# Mutating a nanobody against the sulfur carrier subunit of molybdopterin synthase

The target is the sulfur carrier subunit of molybdopterin synthase from Euryarchaeota. The binder, a nanobody, addresses a site formed mainly by a strand and a neighbouring helix. Everything said here about structures and binding outcomes comes from computational prediction, not measurement.

Target sequence: MSVKIRFFARFRELLGTDVLATPAPGMTLSGLVKDVAGENKEGYDAIFDEQGAFREFVILMRNTKRVDTADAEKILVTDGDEVAVFPPVAGG

Starting nanobody: QLQLVESGGGLVQAGGSMRLSCAASRNIDDYSMGWHRQAPGKQRELVAKILPGVTLYADSVKGRFTISRDNTKNTVYLQMNSLKVEDTAVYYCAASLRLGSGPYWGQGTQVTVSS

Computed backbone of the complex, before any changes:
Amino acid sequence: MSVKIRFFARFRELLGTDVLATPAPGMTLSGLVKDVAGENKEGYDAIFDEQGAFREFVILMRNTKRVDTADAEKILVTDGDEVAVFPPVAGG
Amino acid sequence: QLQLVESGGGLVQAGGSMRLSCAASRNIDDYSMGWHRQAPGKQRELVAKILPGVTLYADSVKGRFTISRDNTKNTVYLQMNSLKVEDTAVYYCAASLRLGSGPYWGQGTQVTVSS
Repeated sequence: MSVKIRFFARFRELLGTDVLATPAPGMTLSGLVKDVAGENKEGYDAIFDEQGAFREFVILMRNTKRVDTADAEKILVTDGDEVAVFPPVAGG
Repeated sequence: QLQLVESGGGLVQAGGSMRLSCAASRNIDDYSMGWHRQAPGKQRELVAKILPGVTLYADSVKGRFTISRDNTKNTVYLQMNSLKVEDTAVYYCAASLRLGSGPYWGQGTQVTVSS
């Protein structure tokens, strides 16, 4: 299984862009982002709060569609998925 | 502190296979373990890394290289198949704590792929 993860704006500066991942079977969207972000404390803290939940302002996309971060732990990643993580932009 | 010793490098013909090992001086259960490489005149680049629930690979090695770990032996492996001349480099084992200090580096092992 191959999944691409992209981080944008200041998340890109902290975590890089274009990460190719091979998740374990049963990996969720939230689990995938946590694992990759956990390689950099500042990057992880920018995305997740102290309980490990996505911060309210974080935008999560899967295959060009926005995903409610509250649902991310219920969505399994699949082969060929493209996951993107953004901070909010001013003015929307 | 954590010490890493790589082994298994050497000379191999293109199309061949080689397995690198990285022995750690202590328990590595909590470490993200990986391999990087540096070719002459180039920057060190990620080859492969094991995270708790995901394995990362550079595009250039996907499908040819496999990283694995045996925590009971405190050892990380890199199985390299279908080797190309472009894979020639010094390969470094790396370890880092999630959200912590690091990385710790080994001394490197030379891999030379001849045509």

Numbering runs sequentially along each chain, without an antibody scheme. Initially, the binder's second complementarity-determining region (CDR2) forms backbone hydrogen bonds with target Leu20, Thr22 and Ala24, much as strands pair in a sheet. Binder Ser32, Lys49 and Leu51 face the helix around target Asp35 and Glu39, joined by Arg98 and Leu99 from CDR3.

## Trial 1: asparagine in place of Ser32, histidine in place of Leu51, leucine in place of Thr55

Together, these mutations lower predicted affinity. Binder Ser32 originally hydrogen-bonds to target Glu39, while the binder's Leu51 rests against the helix and its Thr55 pairs with the strand. The variant cannot be placed reliably, and no single mutation can be blamed.

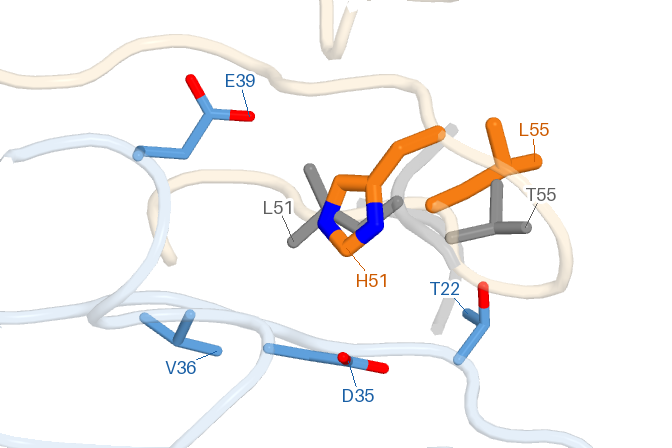
Histidine in place of Leu51 and leucine in place of Thr55, with old side chains gray, new ones orange, and target Thr22, Asp35, Val36 and Glu39 blue. Only one of the repeated predictions is pictured each time, with dashes for its possible hydrogen bonds; the description keeps to bonds found in a majority of the models.

## Trial 2: isoleucine in place of Leu51

With isoleucine, the modelled interaction gets weaker. Leucine nestles against target Asp35, Val36 and Glu39, whereas the variant's placement is uncertain. Since these side chains are isomers, shape probably matters here beyond hydrophobicity.

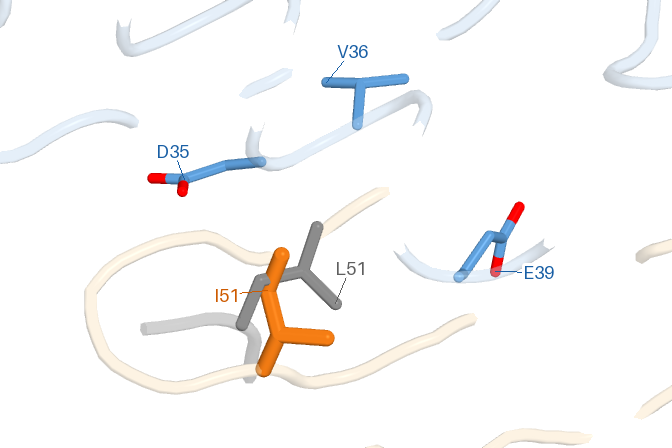
Isoleucine in place of Leu51, with target Asp35, Val36 and Glu39.

## Trial 3: histidine in place of Gly53

Histidine improves predicted binding, and this design becomes the running best. It keeps glycine's backbone hydrogen bonds to target Ala24 and Asp35 and adds packing against Met27 and Asp35, plausibly covering unused surface. Binder Val54 also gains a backbone hydrogen bond to target Asp35.

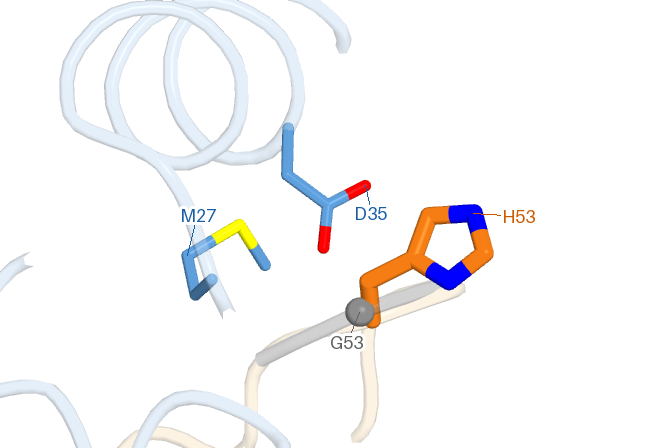
Histidine in place of Gly53, with target Met27 and Asp35.

## Trial 4: tyrosine in place of Leu51

This variant is predicted to bind far more weakly. No dependable model of the complex emerges, but tyrosine's ring may be too large for leucine's niche on the target helix.

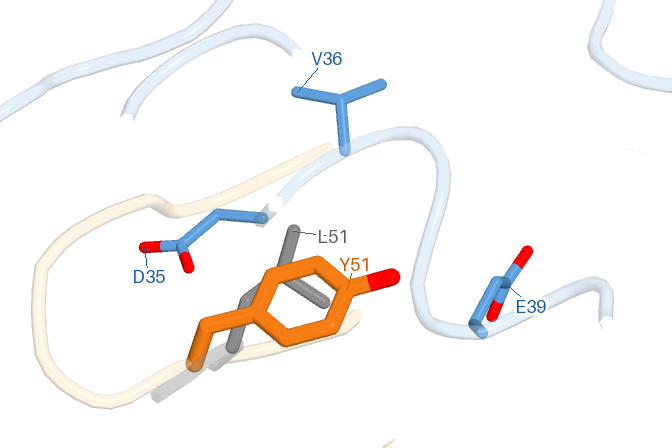
Tyrosine in place of Leu51, with target Asp35, Val36 and Glu39.

## Trial 5: tyrosine in place of Lys49

Predicted affinity is much lower. Lysine forms a salt bridge with target Glu39, which neutral tyrosine cannot reproduce. Lost charge or added bulk could be responsible, though the new contacts are uncertain.

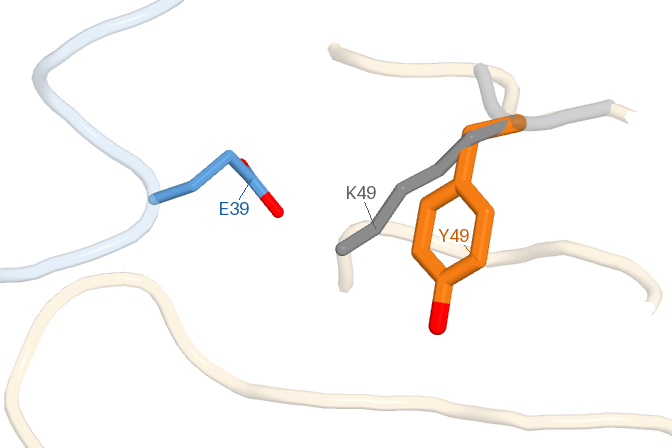
Tyrosine in place of Lys49, overlaid on the earlier design's pose, with target Glu39.

## Trial 6: lysine in place of Leu51, leucine in place of Arg98, serine in place of Leu99

The combination sharply reduces predicted binding. All three original residues contact the target helix, with arginine forming salt bridges to its Asp35 and Glu39. The variant has no trustworthy placement, and the mutations' effects cannot be separated.

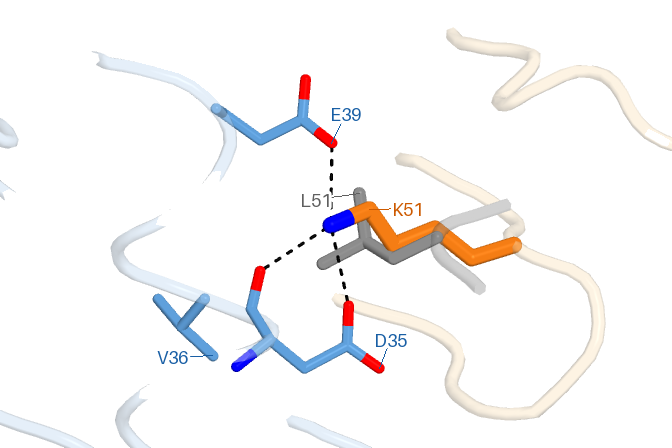
Lysine in place of Leu51, with target Asp35, Val36 and Glu39.

## Trial 7: tyrosine in place of Arg98

The modelled interaction gets stronger, so tyrosine is carried forward. Arginine's salt bridges disappear, but tyrosine lies against target Lys34, Asp35 and Gly38 and hydrogen-bonds to the Lys34 backbone. Target Glu39 gains a hydrogen bond from binder Ser96 and packing from binder Lys49, while binder Leu56, Lys62 and Leu99 lose contacts. A ring along the helix apparently outweighs these losses.

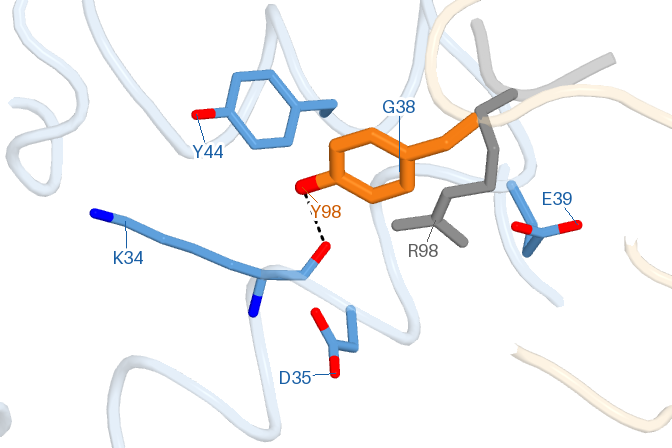
Tyrosine in place of Arg98, with target Lys34, Asp35, Gly38, Glu39 and Tyr44.

## Trial 8: tyrosine in place of Ser32

Here tyrosine lowers predicted affinity. Serine's hydrogen bond to target Glu39 gives way to packing there and a bond to the target's Asp35 backbone. Meanwhile, binder Ser96 loses its bond to Glu39, and binder Tyr98 loses some helix contacts. The larger residue seems to disturb its neighbours.

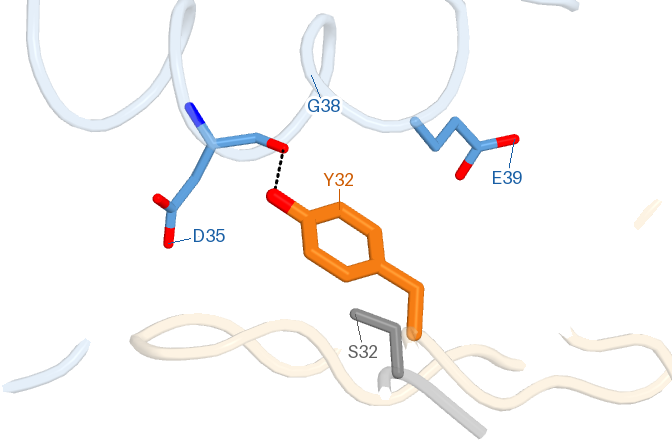
Tyrosine in place of Ser32, with target Asp35, Gly38 and Glu39.

## Trial 9: phenylalanine in place of Leu56

Predicted binding is greatly reduced. Leucine fits against target Ala21 and Val36, between strand and helix. Phenylalanine may overfill that space, although the variant's binding geometry is unresolved.

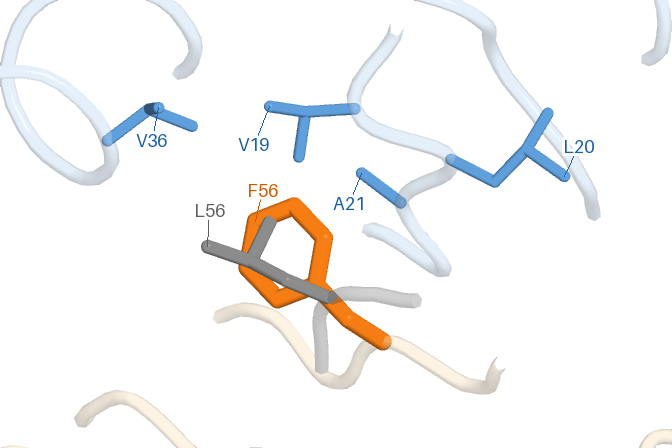
Phenylalanine in place of Leu56, with target Val19, Leu20, Ala21 and Val36.

## Trial 10: serine in place of Val54

The serine variant is predicted to bind more tightly and becomes the running best. Valine's packing against target Ala21, Pro23, Leu32 and Asp35 is lost, but serine hydrogen-bonds to Asp35 through both backbone and side chain. A hydroxyl probably suits that carboxylate better than a methyl group does.

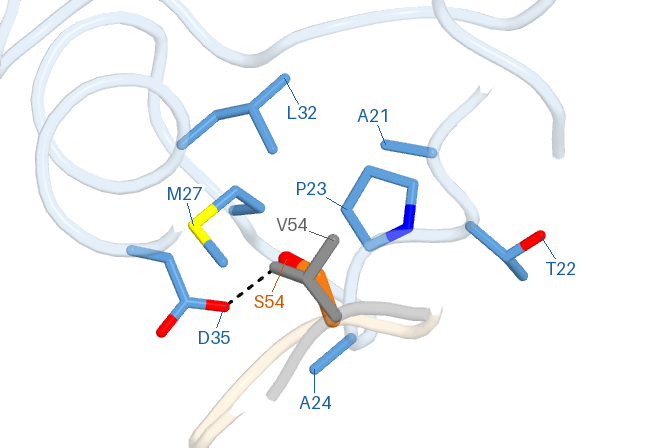
Serine in place of Val54, with target Ala21, Thr22, Pro23, Ala24, Met27, Leu32 and Asp35.

## Trial 11: isoleucine in place of Thr55, glutamine in place of Tyr57, glutamine in place of Gly100

Predicted affinity is higher, and all three mutations are kept. Binder positions 55 and 57 retain their backbone bonds to target Thr22 and Leu20, while the new Gln100 only grazes target Lys41. Binder Leu56 picks up packing against target Val36, and binder Lys49 loses packing against target Glu39 but keeps the salt bridge. These shifts do not clearly explain the gain or single out a mutation.

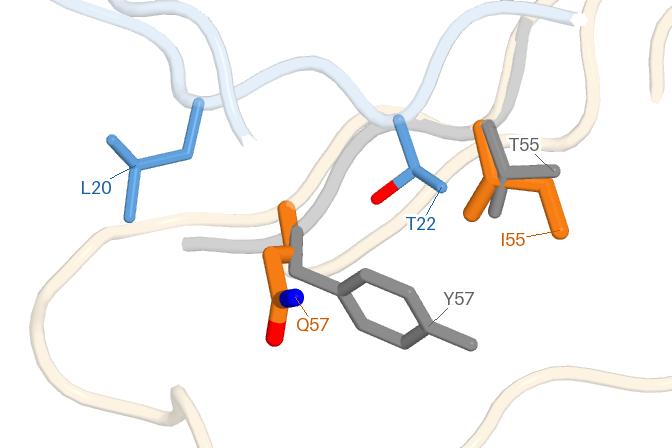
Isoleucine in place of Thr55 and glutamine in place of Tyr57, with target Leu20 and Thr22.

## Trial 12: glutamate in place of Tyr98

Glutamate weakens the modelled interaction. It touches only target Gly38, giving up tyrosine's contacts with Lys34 and Asp35. Its negative charge may also be unwelcome beside the helix's acidic residues.

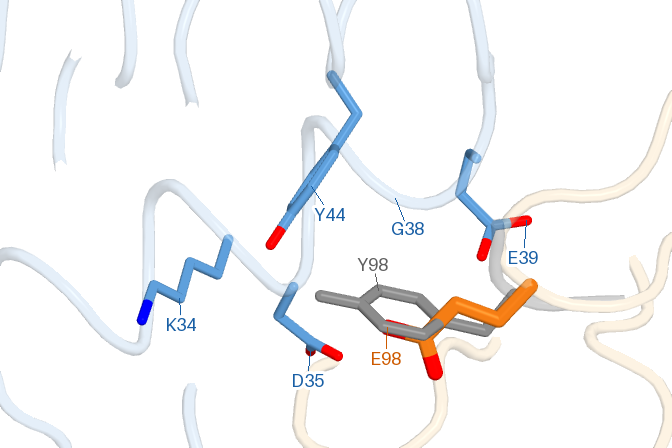
Glutamate in place of Tyr98, with target Lys34, Asp35, Gly38, Glu39 and Tyr44.

## Trial 13: alanine in place of Gly102

Predicted binding is essentially unchanged, and glycine stays. Neither residue makes lasting contact with the target, which probably explains the indifference, although binder Tyr98 loses its packing against target Asp35.

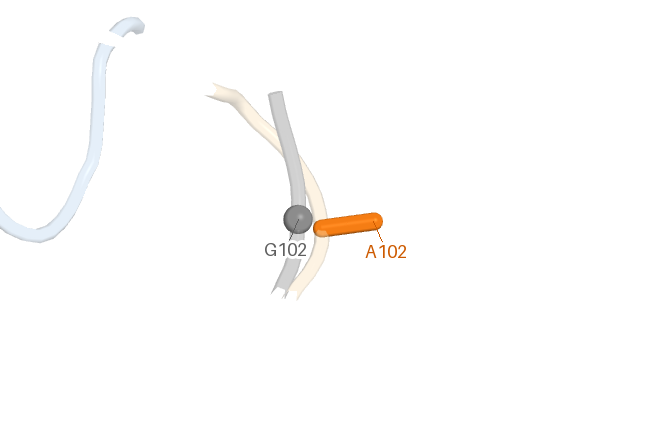
Alanine in place of Gly102, with no target residue near enough to draw.

## Trial 14: arginine in place of Pro52, glycine in place of His53, isoleucine in place of Leu99

This design is predicted to bind more weakly. In the binder, Arg52 merely brushes the target, as proline does, and Ile99 preserves leucine's contacts, adding packing against target Gly38. Binder positions 53 and 98 both stop packing against target Asp35. A cost for removing histidine would agree with trial 3, but is not isolated here.

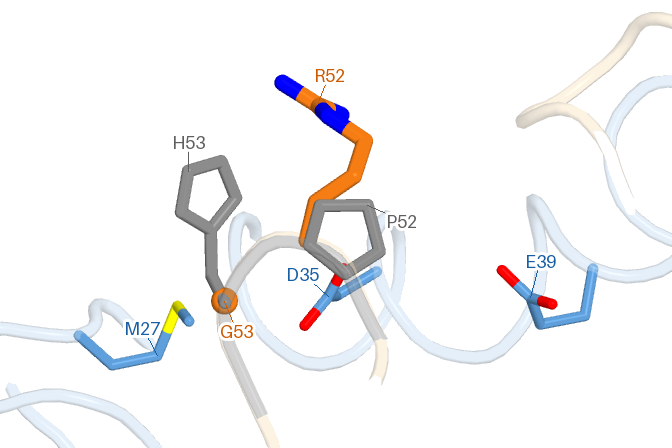
Glycine in place of His53 and arginine in place of Pro52, with target Met27, Asp35 and Glu39.

## Trial 15: leucine in place of Ile55

With leucine, predicted affinity is lower. The backbone bond to target Thr22 persists, so contacts offer no explanation. Isoleucine, like the original threonine, branches at its beta carbon, which may favor the extended shape needed for strand pairing.

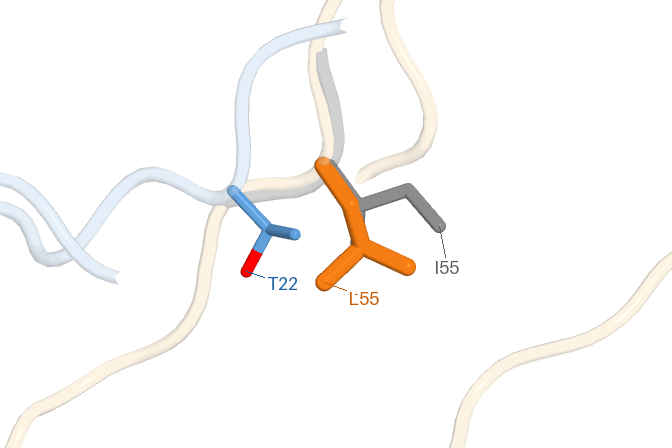
Leucine in place of Ile55, with target Thr22.

## Trial 16: arginine in place of Lys49, serine in place of Ile55, aspartate in place of Leu99

The modelled interaction gets far weaker. The replaced residues supply the salt bridge to target Glu39, backbone bonds to target Thr22 and Gly38, and packing against target Tyr44. With three mutations and no reliable complex, the cause remains open.

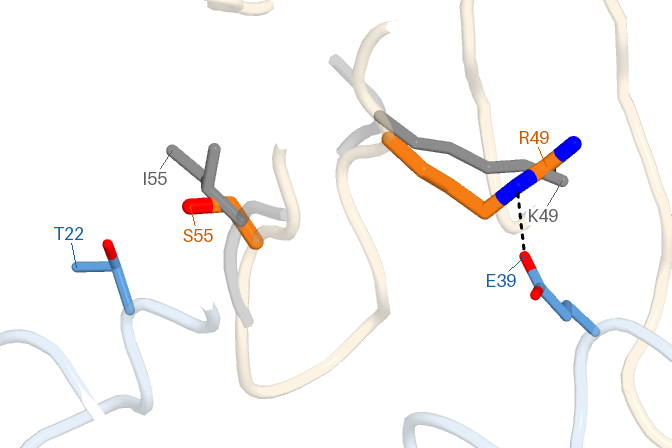
Serine in place of Ile55 and arginine in place of Lys49, with target Thr22 and Glu39.

## Trial 17: tryptophan in place of Leu56

Tryptophan reduces predicted binding steeply. Its contacts cannot be assigned with confidence, but the result echoes phenylalanine, suggesting that leucine's space beside target Ala21 and Val36 cannot hold a large ring.

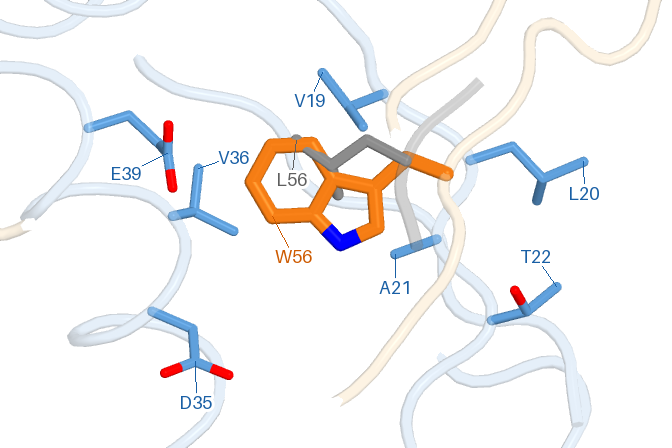
Tryptophan in place of Leu56, with target Val19, Leu20, Ala21, Thr22, Asp35, Val36 and Glu39.

## The final design

The overall best comes from trial 11 and carries His53, Ser54, Ile55, Gln57, Tyr98 and Gln100. Its interface is modelled with confidence, and its predicted affinity is far higher than the starting nanobody's.

Final sequence: QLQLVESGGGLVQAGGSMRLSCAASRNIDDYSMGWHRQAPGKQRELVAKILPHSILQADSVKGRFTISRDNTKNTVYLQMNSLKVEDTAVYYCAASLYLQSGPYWGQGTQVTVSS

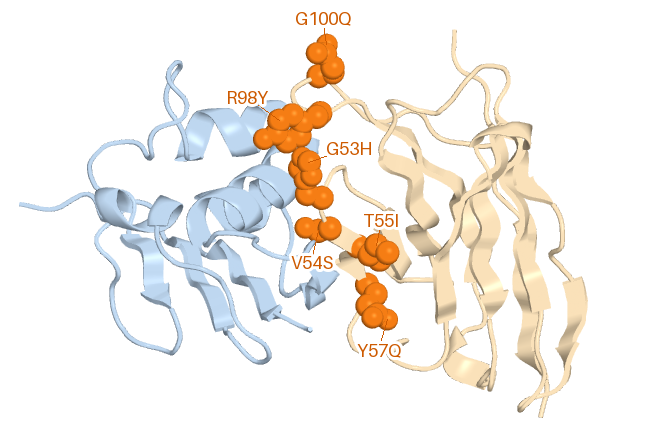
The final complex, with the target pale blue, the binder pale orange and side chains that differ from the start as orange spheres.

## What this target wants from a binder

Along the strand, the predictions favor backbone pairing from binder positions 53, 55 and 57 to target Ala24, Thr22 and Leu20. Histidine is preferred over glycine at 53, and isoleucine over leucine at 55.

At the helix, they favor compact polar partners for the acids: binder Ser54 for target Asp35, and binder Ser32 and Ser96, alongside positively charged Lys49, for target Glu39. Packing comes from binder leucines at 51, 56 and 99 and tyrosine at 98, though position 99 is never varied alone.

The predictions argue against aromatic rings at binder positions 32, 49, 51 and 56, glutamate at 98, and even isoleucine at 51. They reward rings at 53 and 98, where there appears to be room to lie along the target's surface.